The starting design was an antibody Fv directed at large ribosomal subunit protein bL21 from Ehrlichia canis.

Target sequence: MFAVVETGGKQYKVKEQDVIRIEKLNASVGEEVTLSNVIALTDVNNNIVFTQSATVTASVLEQCRNDKIIIFKKKRRKNYRRKNGHRQYMTVLRVIKINNME

Starting design: VH: EVQLVQSGAEVKKPGSSVKVSCKASGYSITYSTIHWVRQAPGQGLEWIGEIDASDDDTKYNQKFKDRATLTVDKSTSTAYMELSSLRSEDTAVYYCARQILDVDYRAFSVWGQGTLVTVSS VL: DIQMTQSPSSVSASVGDRVTITCKASQSISNYLAWYQQKPGKSPKLLIYKTGILQSGVPSRFSDSGSGTDFTLTISSLQPEDFATYFCQQHYSDPLTFGGGTKVEIK

Backbone model:
């Protein structure tokens, strides 16, 4: 069974025990989190079921950063772009359970 | 058990400041988004702002932007809300709350017990 | 700011009654609505945070519906412990805003 979840403008096809990297979610390592924007499920026969009430339970494996240096490219405006002191944070999750019962 | 424990009630004079503490118990505040909400006596709830404890990023309701300061001390697992230039209209119960552990949603699952701040001459 | 308007401001009902509380947003908030219960002298308790998602430990007699601007909270069979004030909250955009509350009284 697979679920398609949407977060941060991206879609993830997941099954139990999958490890995914999503945009930052504020939770401690070991805490359980909910992915509640499930846009599709597939049953054991690969039939697609669209539902608004499914959820995915996952646990946080890691909070990490992808370092990316953004160099200022234009200087004709006030203060240019914002300083690029922010690294992109990512949260690594292990999918524990797909809750498809309504 | 995961809890937010707030400092005790305060009585303040107009024009002074108050700093309310909110200590996380049963988990580390480091990876939390903490919201502050107030409730005047007999009235509804008003959002003051939020702080991301992981990077100290803050968002404020523009109504409070010039008077409220949200901070976090990660070493003591404690969030703080400071409100300056107090007026009688600031008399309220002030709550801290942890944002839910759901992706992209900003509701509040764990609430502190509240701190009554009374502003009177 | 998105204004949230709740009605009624209060309701009296008997145990076992169906109670419906409404919440209207001044502009579309999609399904980004939460409902809270607050008992006297206590902090709010989250019931539902995305239209249709019931928090763990919340009785199944609580449900909600709606999308866009018009939302309802329904208690299908009112119980004595449901005496409280109920608030809606939009979490679609900043500032986060709450409805004025609905007090449910049990006769």
């Amino acid at each position: 069974m697979f679920a398609v979840v949407e977060t941060g403008g991206k879609q993830y096809k997941v099954k139990e025990q999958d490890v995914i990297r999503i945009e930052k979610l504020n939770a401690s390592v070991g805490e359980e989190v909910t992915l509640s924007n499930v846009i599709a499920l597939t049953d054991v026969n690969n039939n697609i079921v669209f539902t608004q009430s499914a959820t995915v339970t996952a646990s946080v494996l890691e909070q990490c950063r992808n370092d990316k240096i953004i160099i200022f490219k234009k200087k004709r405006r006030k203060n240019y772009r914002r300083k690029n002191g922010h690294r992109q944070y990512m949260t690594v999750l292990r999918v524990i359970k797909i809750n498809n019962m309504e | 058990e995961v809890q937010l424990v707030q400092s005790g009630a305060e009585v303040k004079k107009p024009g002074s400041s108050v700093k309310v503490s909110c200590k996380a118990s049963g988990y580390s505040i480091t990876y939390s988004t903490i919201h502050w909400v107030r409730q005047a006596p007999g009235q509804g709830l008003e959002w003051i702002g939020e702080i991301d404890a992981s990077d100290d990023d803050t968002k404020y309701n523009q109504k409070f932007k010039d008077r409220a300061t949200l901070t976090v001390d990660k070493s003591t697992s404690t969030a703080y809300m400071e409100l300056s230039s107090l007026r009688s209209e600031d008399t309220a119960v002030y709550y801290c709350a942890r944002q839910i552990l759901d992706v992209d949603y900003r509701a509040f699952s764990v609430w502190g017990q509240g701190t009554l701040v009374t502003v009177s001459s | 700011d998105i204004q949230m308007t709740q009605s009624p401001s209060s309701v009296s009902a008997s145990v076992g009654d169906r109670v419906t509380i409404t919440c209207k947003a001044s502009q579309s908030i999609s399904n980004y609505l939460a409902w809270y219960q607050q008992k006297p002298g206590k902090s709010p308790k989250l019931l539902i945070y995305k239209t249709g998602i019931l928090q763990s430990g919340v009785p199944s007699r609580f449900s909600d519906s709606g999308s866009g601007t018009d939302f309802t909270l329904t208690i299908s069979s009112l119980q004595p412990e449901d005496f409280a004030t109920y608030f809606c909250q939009q979490h679609y955009s900043d500032p986060l805003t709450f409805g004025g509350g609905t007090k449910v009284e049990i006769k």

All structures and outcomes here were predicted by a model, and none was measured. Residues are numbered sequentially along each chain, not by an antibody scheme.

The heavy-chain CDR-H3 loop lay along a target strand. Its Leu101 and Val103 formed backbone hydrogen bonds with target Thr34, its Asp102 bonded to target Ser36, its Asp104 to target Thr7, and its Arg98 paired with target Glu31. Heavy-chain Tyr31, Thr33, Asp52, Ser54 and Asp55 met the target loop running from Lys24 to Ser28. Light-chain Lys50 reached the backbone of target Ser36.

## Mutant 1: heavy-chain Ser54→Glu

Heavy-chain Ser54, in CDR-H2, hydrogen-bonded to target Lys24. Versus the starting baseline, the Glu mutant was predicted to bind about equally well, and it was not kept. Glu formed salt bridges with target Lys24 and Arg65, but contacts elsewhere came and went, including a lost backbone bond from heavy-chain Tyr31, perhaps offsetting the new charge pairs.

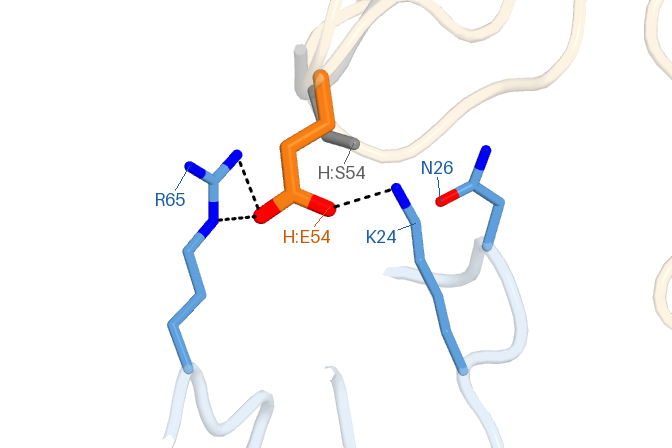
Heavy-chain Ser54→Glu, with the old side chain gray, the new one orange, and target Lys24, Asn26 and Arg65 blue. In every panel, a dashed line is a polar contact in that particular model; the text goes by what most predictions agree on, which may be fewer bonds.

## Mutant 2: heavy-chain Leu101→Ala

Heavy-chain Leu101 rested against target Ala27, Glu31 and Val33 while its backbone paired with target Thr34. The bottom line on Ala was poorer predicted binding. The model could not place this mutant reliably, so no contacts could be compared, but a methyl group was probably too small to cover that largely nonpolar patch.

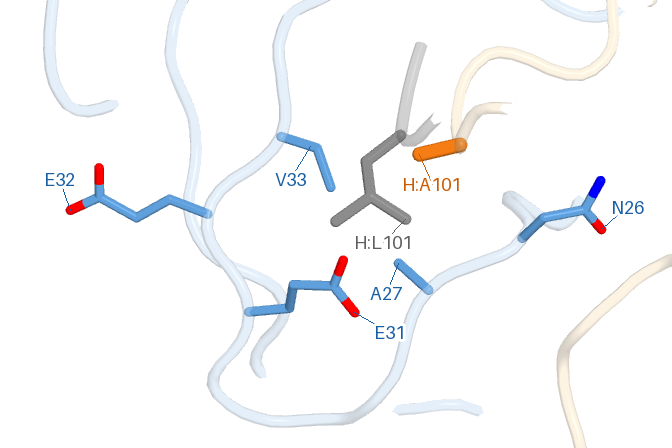
Heavy-chain Leu101→Ala beside target Ala27, Glu31 and Val33.

## Mutant 3: heavy-chain Ser28→Asp

Heavy-chain Ser28, in CDR-H1, only grazed the target's own Ser28. My read on Asp was a slight gain in predicted affinity, and it became the baseline. The new residue made a backbone hydrogen bond to target Ser28. Such a bond does not require a carboxylate, so Asp may have helped indirectly by settling the loop.

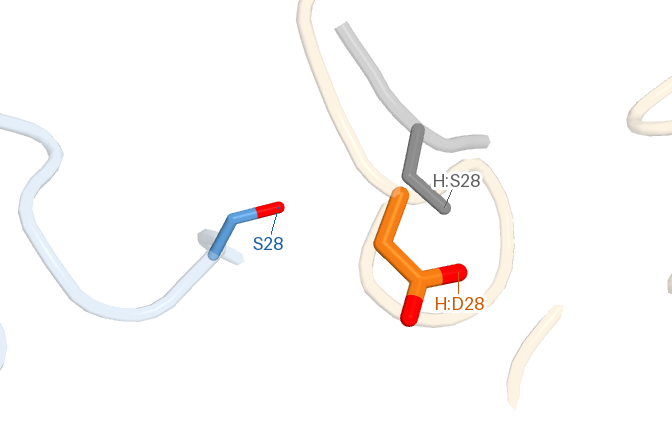
Heavy-chain Ser28→Asp beside target Ser28.

## Mutant 4: heavy-chain Ser54→Glu

In the new baseline, heavy-chain Ser54 still bonded to target Lys24. Introducing Glu kept the computed affinity about level, and the baseline stood. Glu paired with target Lys24 and Arg65 and touched target Tyr89, but heavy-chain Asp55 lost its bridge to that lysine, and heavy-chain Asp52 its bond to target Asn26. The neighbouring acids may simply have traded contacts.

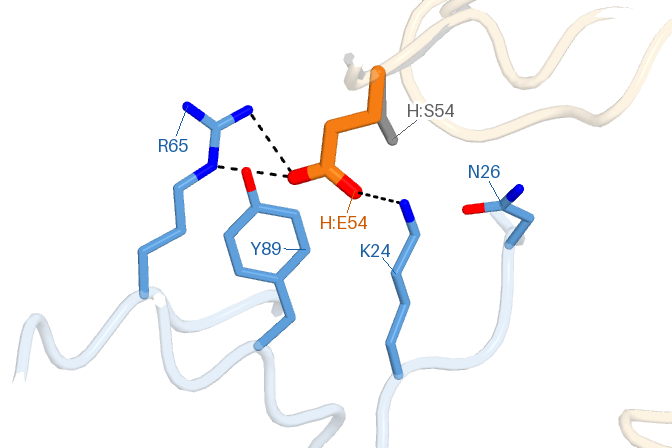
Heavy-chain Ser54→Glu with target Lys24, Asn26, Arg65 and Tyr89.

## Mutant 5: heavy-chain Arg98→Trp

Heavy-chain Arg98, at the base of CDR-H3, formed a salt bridge with target Glu31. Introducing Trp sharply decreased the predicted affinity, and no dependable complex emerged. A neutral indole cannot replace that charge pair, and its rigid bulk may also have disturbed the loop.

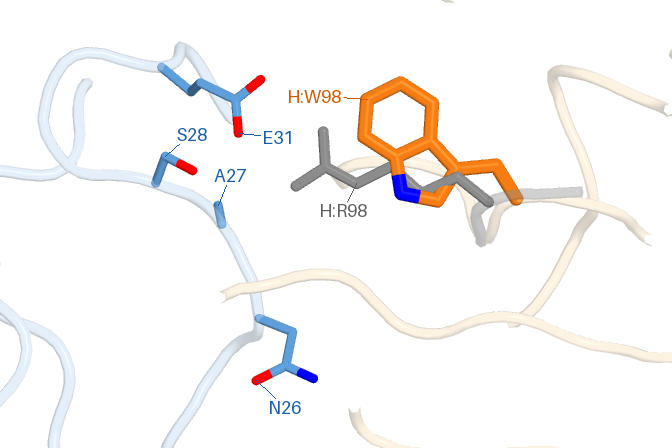
Heavy-chain Arg98→Trp near target Asn26, Ala27, Ser28 and Glu31.

## Mutant 6: heavy-chain Asp28→Ser, Leu101→Gly and Val103→Pro

Heavy-chain Asp28 bonded to target Ser28. Heavy-chain Leu101 covered target Ala27, Glu31 and Val33, and heavy-chain Val103 lay against target Thr7, Leu25 and Leu35. Versus the baseline, this mutant was modelled as a comparable binder, and it was not adopted.

The restored Ser kept the backbone bond, Gly made only glancing contact, and Pro still met target Leu25 and Leu35. Both backbone bonds to target Thr34 disappeared, while heavy-chain Asp102 and Asp104 gained contacts. Flexible Gly and constrained Pro may together have allowed a compensating loop shape.

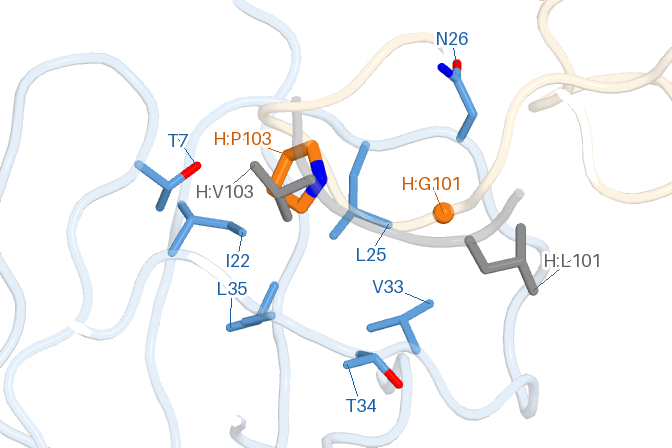
Heavy-chain Val103→Pro and Leu101→Gly with target Leu25, Val33, Thr34 and Leu35.

## Mutant 7: light-chain Gly52→Phe

Light-chain Gly52, in CDR-L2, had no consistent contact with the target. Phe came out with slightly improved predicted binding and was carried forward. Its ring lay against target Gln52 and Ser53, probably adding buried surface where Gly had no side chain to offer.

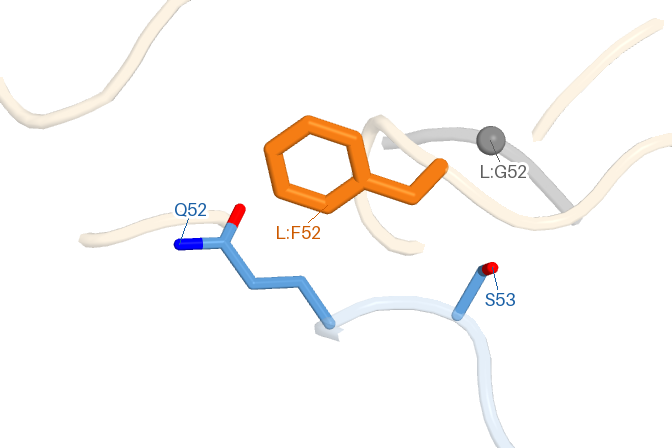
Light-chain Gly52→Phe beside target Gln52 and Ser53.

## Mutant 8: heavy-chain Ser54→Glu

With light-chain Phe52 in place, heavy-chain Ser54 retained its bond to target Lys24. I read the prediction for Glu as a probable loss in affinity. Glu again bridged to target Lys24 and Arg65, and heavy-chain Asp52 and Asp55 gained salt bridges with target Lys83. These apparently favorable contacts did not explain the result.

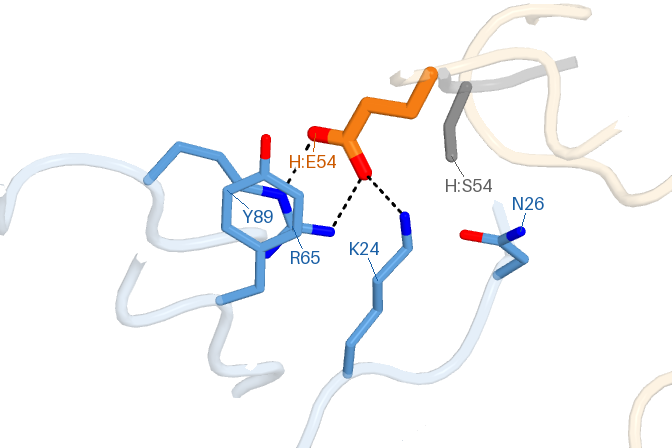
Heavy-chain Ser54→Glu among target Lys24, Asn26, Arg65 and Tyr89.

## Mutant 9: heavy-chain Ser54→Leu

This substitution removed the hydroxyl of heavy-chain Ser54, a hydrogen-bond partner of target Lys24. Introducing Leu roughly preserved the modelled affinity, and Ser stayed. Leu leaned on target Lys24 and Tyr89, so nonpolar contact may have made up for the missing bond.

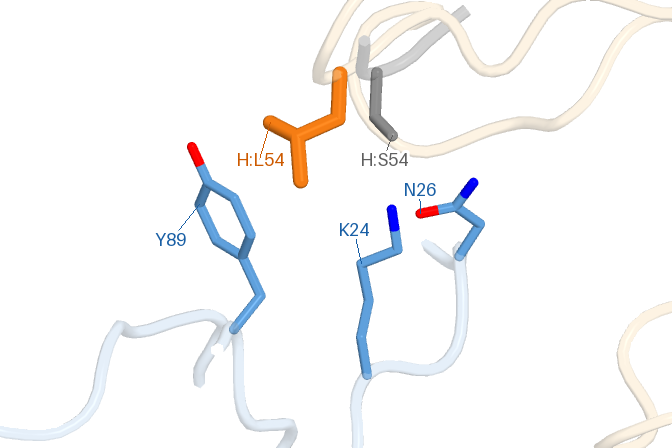
Heavy-chain Ser54→Leu with target Lys24, Asn26 and Tyr89.

## Mutant 10: light-chain Phe52→His

Light-chain Phe52 sat against target Gln52 and Ser53. Introducing His left the predicted affinity essentially unchanged, so Phe remained. His touched the same residues, suggesting that this polar patch accepted either flat ring.

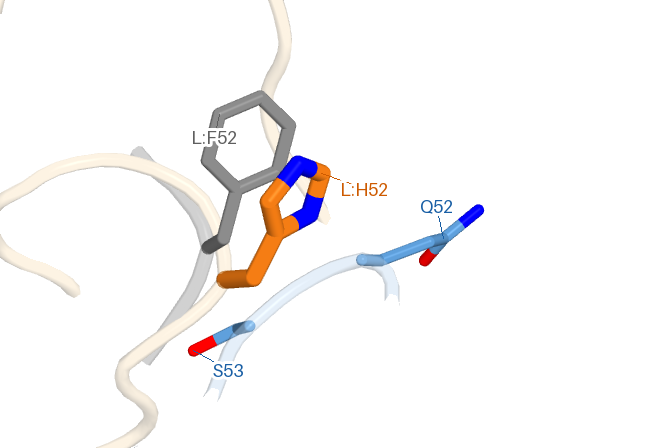
Light-chain Phe52→His beside target Gln52 and Ser53.

## Mutant 11: heavy-chain Ser54→Glu, Asp104→Ser and Tyr105→Lys

Heavy-chain Ser54 bonded to target Lys24. In CDR-H3, heavy-chain Asp104 by now had no stable target contact, and heavy-chain Tyr105 only brushed target Ser36. Versus the baseline, this mutant was predicted to be a far stronger binder, and all three substitutions were carried forward.

Glu formed salt bridges with target Lys24 and Arg65 and rested on target Tyr89. The new Ser skimmed target Glu23, while the new Lys and light-chain Lys50 both hydrogen-bonded to target Asn37. Glu alone had never helped, so the gain probably depended on the CDR-H3 changes or on the combination. Removing an acid near target Glu23 may have eased repulsion, but no single substitution could be credited.

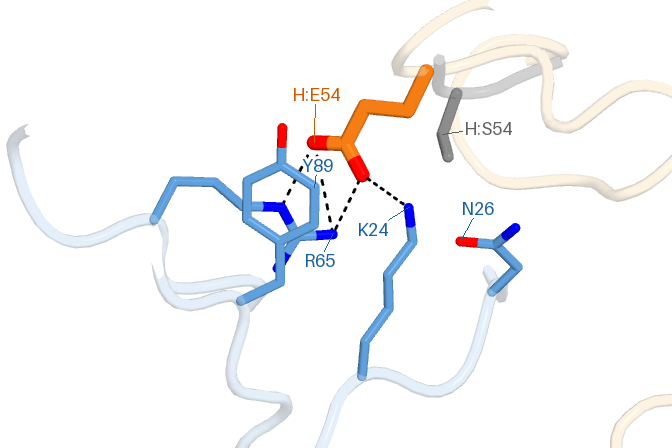
Heavy-chain Ser54→Glu with target Lys24, Asn26, Arg65 and Tyr89.

## Mutant 12: heavy-chain Leu101→Gly

Heavy-chain Leu101 still covered target Ala27, Glu31 and Val33 and paired with target Thr34. The verdict on Gly was much poorer predicted binding, with no trustworthy placement on the target. Lost packing and a looser backbone were plausible causes. The tolerance of Gly in mutant 6 probably depended on its different surroundings, which included heavy-chain Pro103.

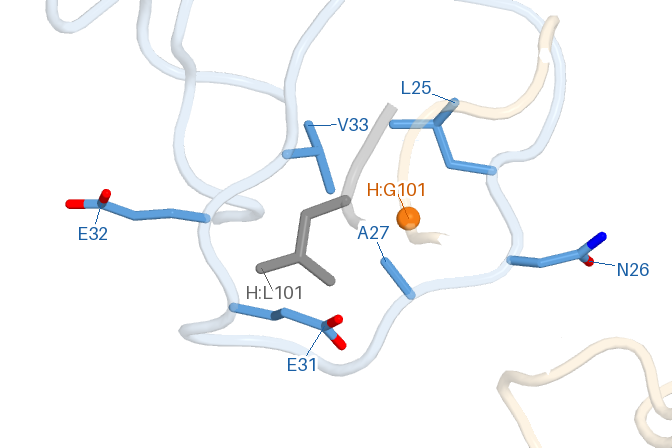
Heavy-chain Leu101→Gly near target Ala27, Glu31 and Val33.

## Mutant 13: heavy-chain Tyr27→Gln, Asp52→Arg and Lys105→Leu

Heavy-chain Tyr27, in CDR-H1, lightly touched target Ser28 and Glu31. Heavy-chain Asp52 engaged target Lys24 and Asn26, and heavy-chain Lys105 bonded to target Asn37. My read on the trio was a large loss in computed affinity. The model settled on no clear binding mode. Placing Arg beside target Lys24 could have turned attraction into repulsion, and Leu has no hydrogen-bonding side chain, but the three effects were not separated.

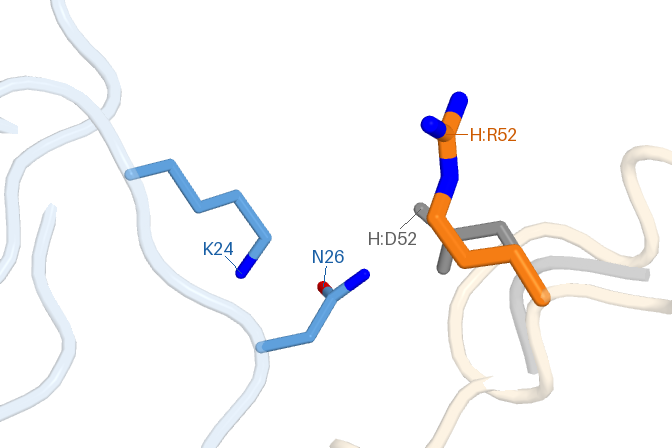
Heavy-chain Asp52→Arg beside target Lys24 and Asn26.

## Mutant 14: heavy-chain Arg98→Gly, Leu101→Lys and Val103→Glu

Heavy-chain Arg98 paired with target Glu31, heavy-chain Leu101 covered the patch around target Val33, and heavy-chain Val103 now lay against target Glu23 and Leu25. Introducing these substitutions greatly lowered the predicted affinity and left the binding geometry uncertain. Together they removed a salt-bridge partner and put charges at two nonpolar positions, where shedding water would probably be costly.

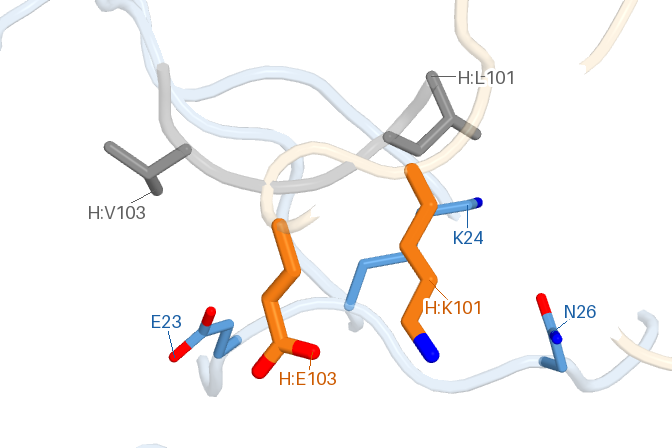
Heavy-chain Leu101→Lys and Val103→Glu near target Glu23, Lys24 and Asn26, with the old binder laid onto the new pose.

## Mutant 15: light-chain Lys50→Tyr

Light-chain Lys50, in CDR-L2, hydrogen-bonded to target Asn37 and the backbone of target Ser36. The bottom line on Tyr was poorer modelled binding. The ring scarcely reached either residue, and light-chain Phe52 lost contact with target Gln52. Despite some new heavy-chain backbone bonds, the flexible, amine-tipped Lys seemed better suited to this polar loop.

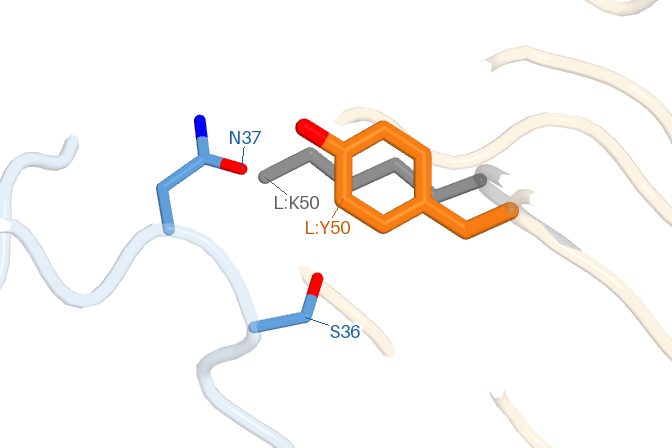
Light-chain Lys50→Tyr beside target Ser36 and Asn37.

## Mutant 16: heavy-chain Asp28→Ser and Thr33→Asn, light-chain Ser30→Gly

In CDR-H1, heavy-chain Asp28 and Thr33 bonded to target Ser28 and Asn26, respectively. Light-chain Ser30, in CDR-L1, had no lasting contact. Versus the baseline, this mutant was predicted to be the weaker binder.

Asn kept the bond to target Asn26 and Gly remained uninvolved, but the restored Ser only grazed the target, and heavy-chain Tyr31 lost its backbone bond to target Ala27. CDR-H1 may have shifted, though the responsible substitution could not be identified.

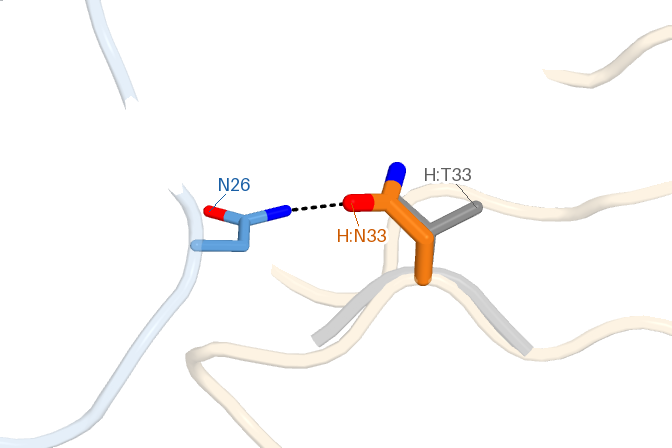
Heavy-chain Thr33→Asn beside target Asn26.

## Mutant 17: heavy-chain Val103→Met

Heavy-chain Val103 touched target Glu23 and Leu25. With Met, predicted binding was largely unaffected, and Val stayed. The longer side chain also reached target Lys24, while heavy-chain Asp102 lost its bond to the backbone of target Ser36. The site seemed to accommodate different nonpolar shapes without rewarding extra length.

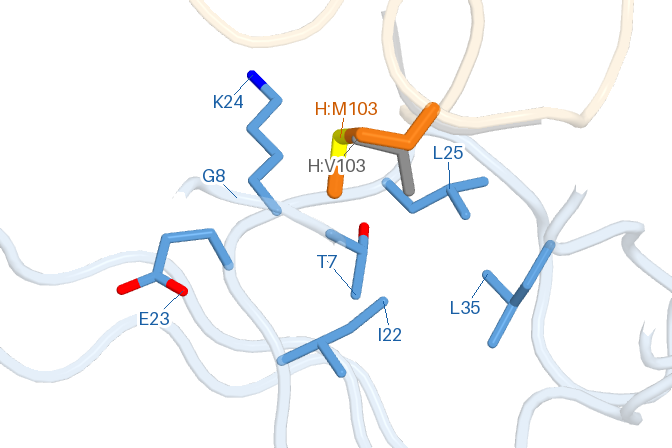
Heavy-chain Val103→Met with target Glu23, Lys24, Leu25 and their neighbours.

## Mutant 18: heavy-chain Asp52→Asn, Glu54→Ser and Lys105→Tyr

Heavy-chain Asp52 and Glu54 both formed salt bridges with target Lys24, the Glu also reached target Arg65, and heavy-chain Lys105 bonded to target Asn37. I read this prediction as a large loss in affinity.

Asn and Ser made hydrogen bonds to target Asn26 and Lys24, respectively, but the salt bridges were gone, and Tyr made only faint contact. Heavy-chain Tyr31, Thr33 and Asp102 also lost hydrogen bonds. Neutral partners were probably inadequate for this basic patch, although losing the bond to target Asn37 may have mattered too.

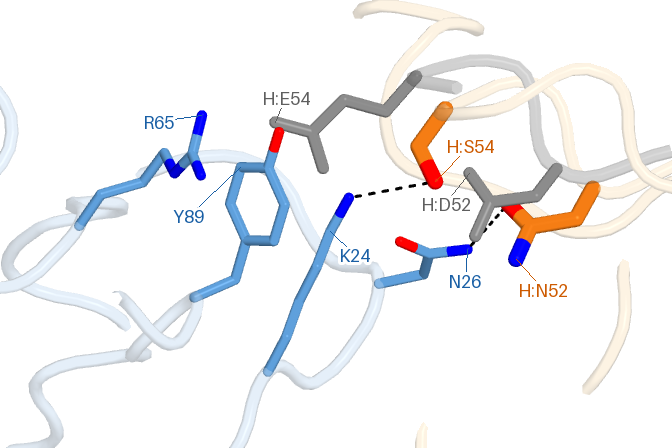
Heavy-chain Glu54→Ser and Asp52→Asn with target Lys24, Asn26, Arg65 and Tyr89.

## Mutant 19: heavy-chain Tyr31→Lys

Heavy-chain Tyr31, in CDR-H1, lay across target Ala27, Ser28 and Gln63, with a backbone bond to the alanine. Introducing Lys decreased the expected affinity. Lys kept that bond but no longer touched target Gln63, and heavy-chain Glu54 lost its bridge to target Arg65 and its contact with target Tyr89. Losing the ring and adding positive charge near that arginine may both have contributed.

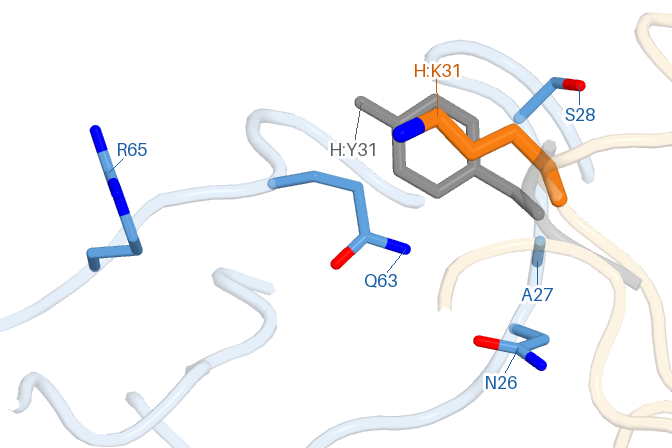
Heavy-chain Tyr31→Lys with target Ala27, Ser28, Gln63 and Arg65.

## The final design and what the predictions favored

Mutant 11 was the best design overall. It carried heavy-chain Ser28→Asp, Ser54→Glu, Asp104→Ser and Tyr105→Lys, plus light-chain Gly52→Phe. It was predicted to bind far better than the start, with moderate confidence in its modelled interface.

Final design: VH: EVQLVQSGAEVKKPGSSVKVSCKASGYDITYSTIHWVRQAPGQGLEWIGEIDAEDDDTKYNQKFKDRATLTVDKSTSTAYMELSSLRSEDTAVYYCARQILDVSKRAFSVWGQGTLVTVSS VL: DIQMTQSPSSVSASVGDRVTITCKASQSISNYLAWYQQKPGKSPKLLIYKTFILQSGVPSRFSDSGSGTDFTLTISSLQPEDFATYFCQQHYSDPLTFGGGTKVEIK

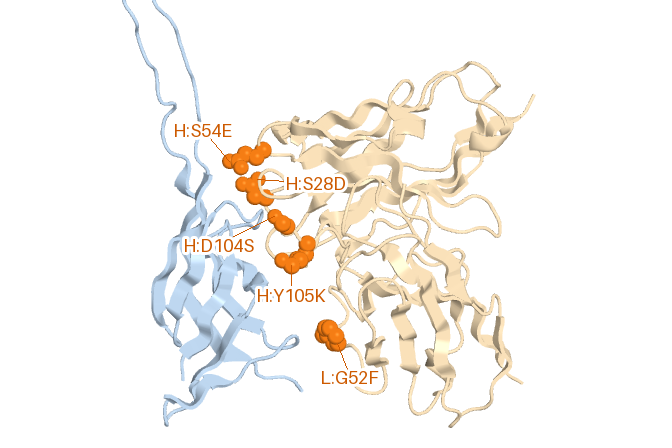
The whole final complex, with the target pale blue, the binder pale orange and the side chains that differ from the start as orange spheres.

The predictions favored a CDR-H3 lying along the target strand at Thr34, with positive heavy-chain Arg98 opposite target Glu31 and a substantial nonpolar side chain, Leu, at heavy-chain position 101. Heavy-chain position 103 accepted nonpolar Val or Met.

Around this core, they favored acidic heavy-chain Asp52 and Glu54 facing the basic patch of target Lys24 and Arg65, although Glu54 was part of a gain only alongside heavy-chain Ser104 and Lys105. The target loop at Ser36 and Asn37 suited hydrogen-bonding partners: heavy-chain Asp102 and Lys105, and light-chain Lys50. Aromatic heavy-chain Tyr31 was worth keeping, while heavy-chain Asp28 and a ring at light-chain position 52 offered small predicted gains.

The models argued against shrinking heavy-chain Leu101 on its own, replacing heavy-chain Arg98 or light-chain Lys50 with an aromatic residue, and putting Lys at heavy-chain position 31. They also disfavored combinations that charged the nonpolar CDR-H3 positions or neutralized or reversed the CDR-H2 acids. Added salt bridges alone did not ensure better predicted binding, so each had to be judged with the rest of the interface.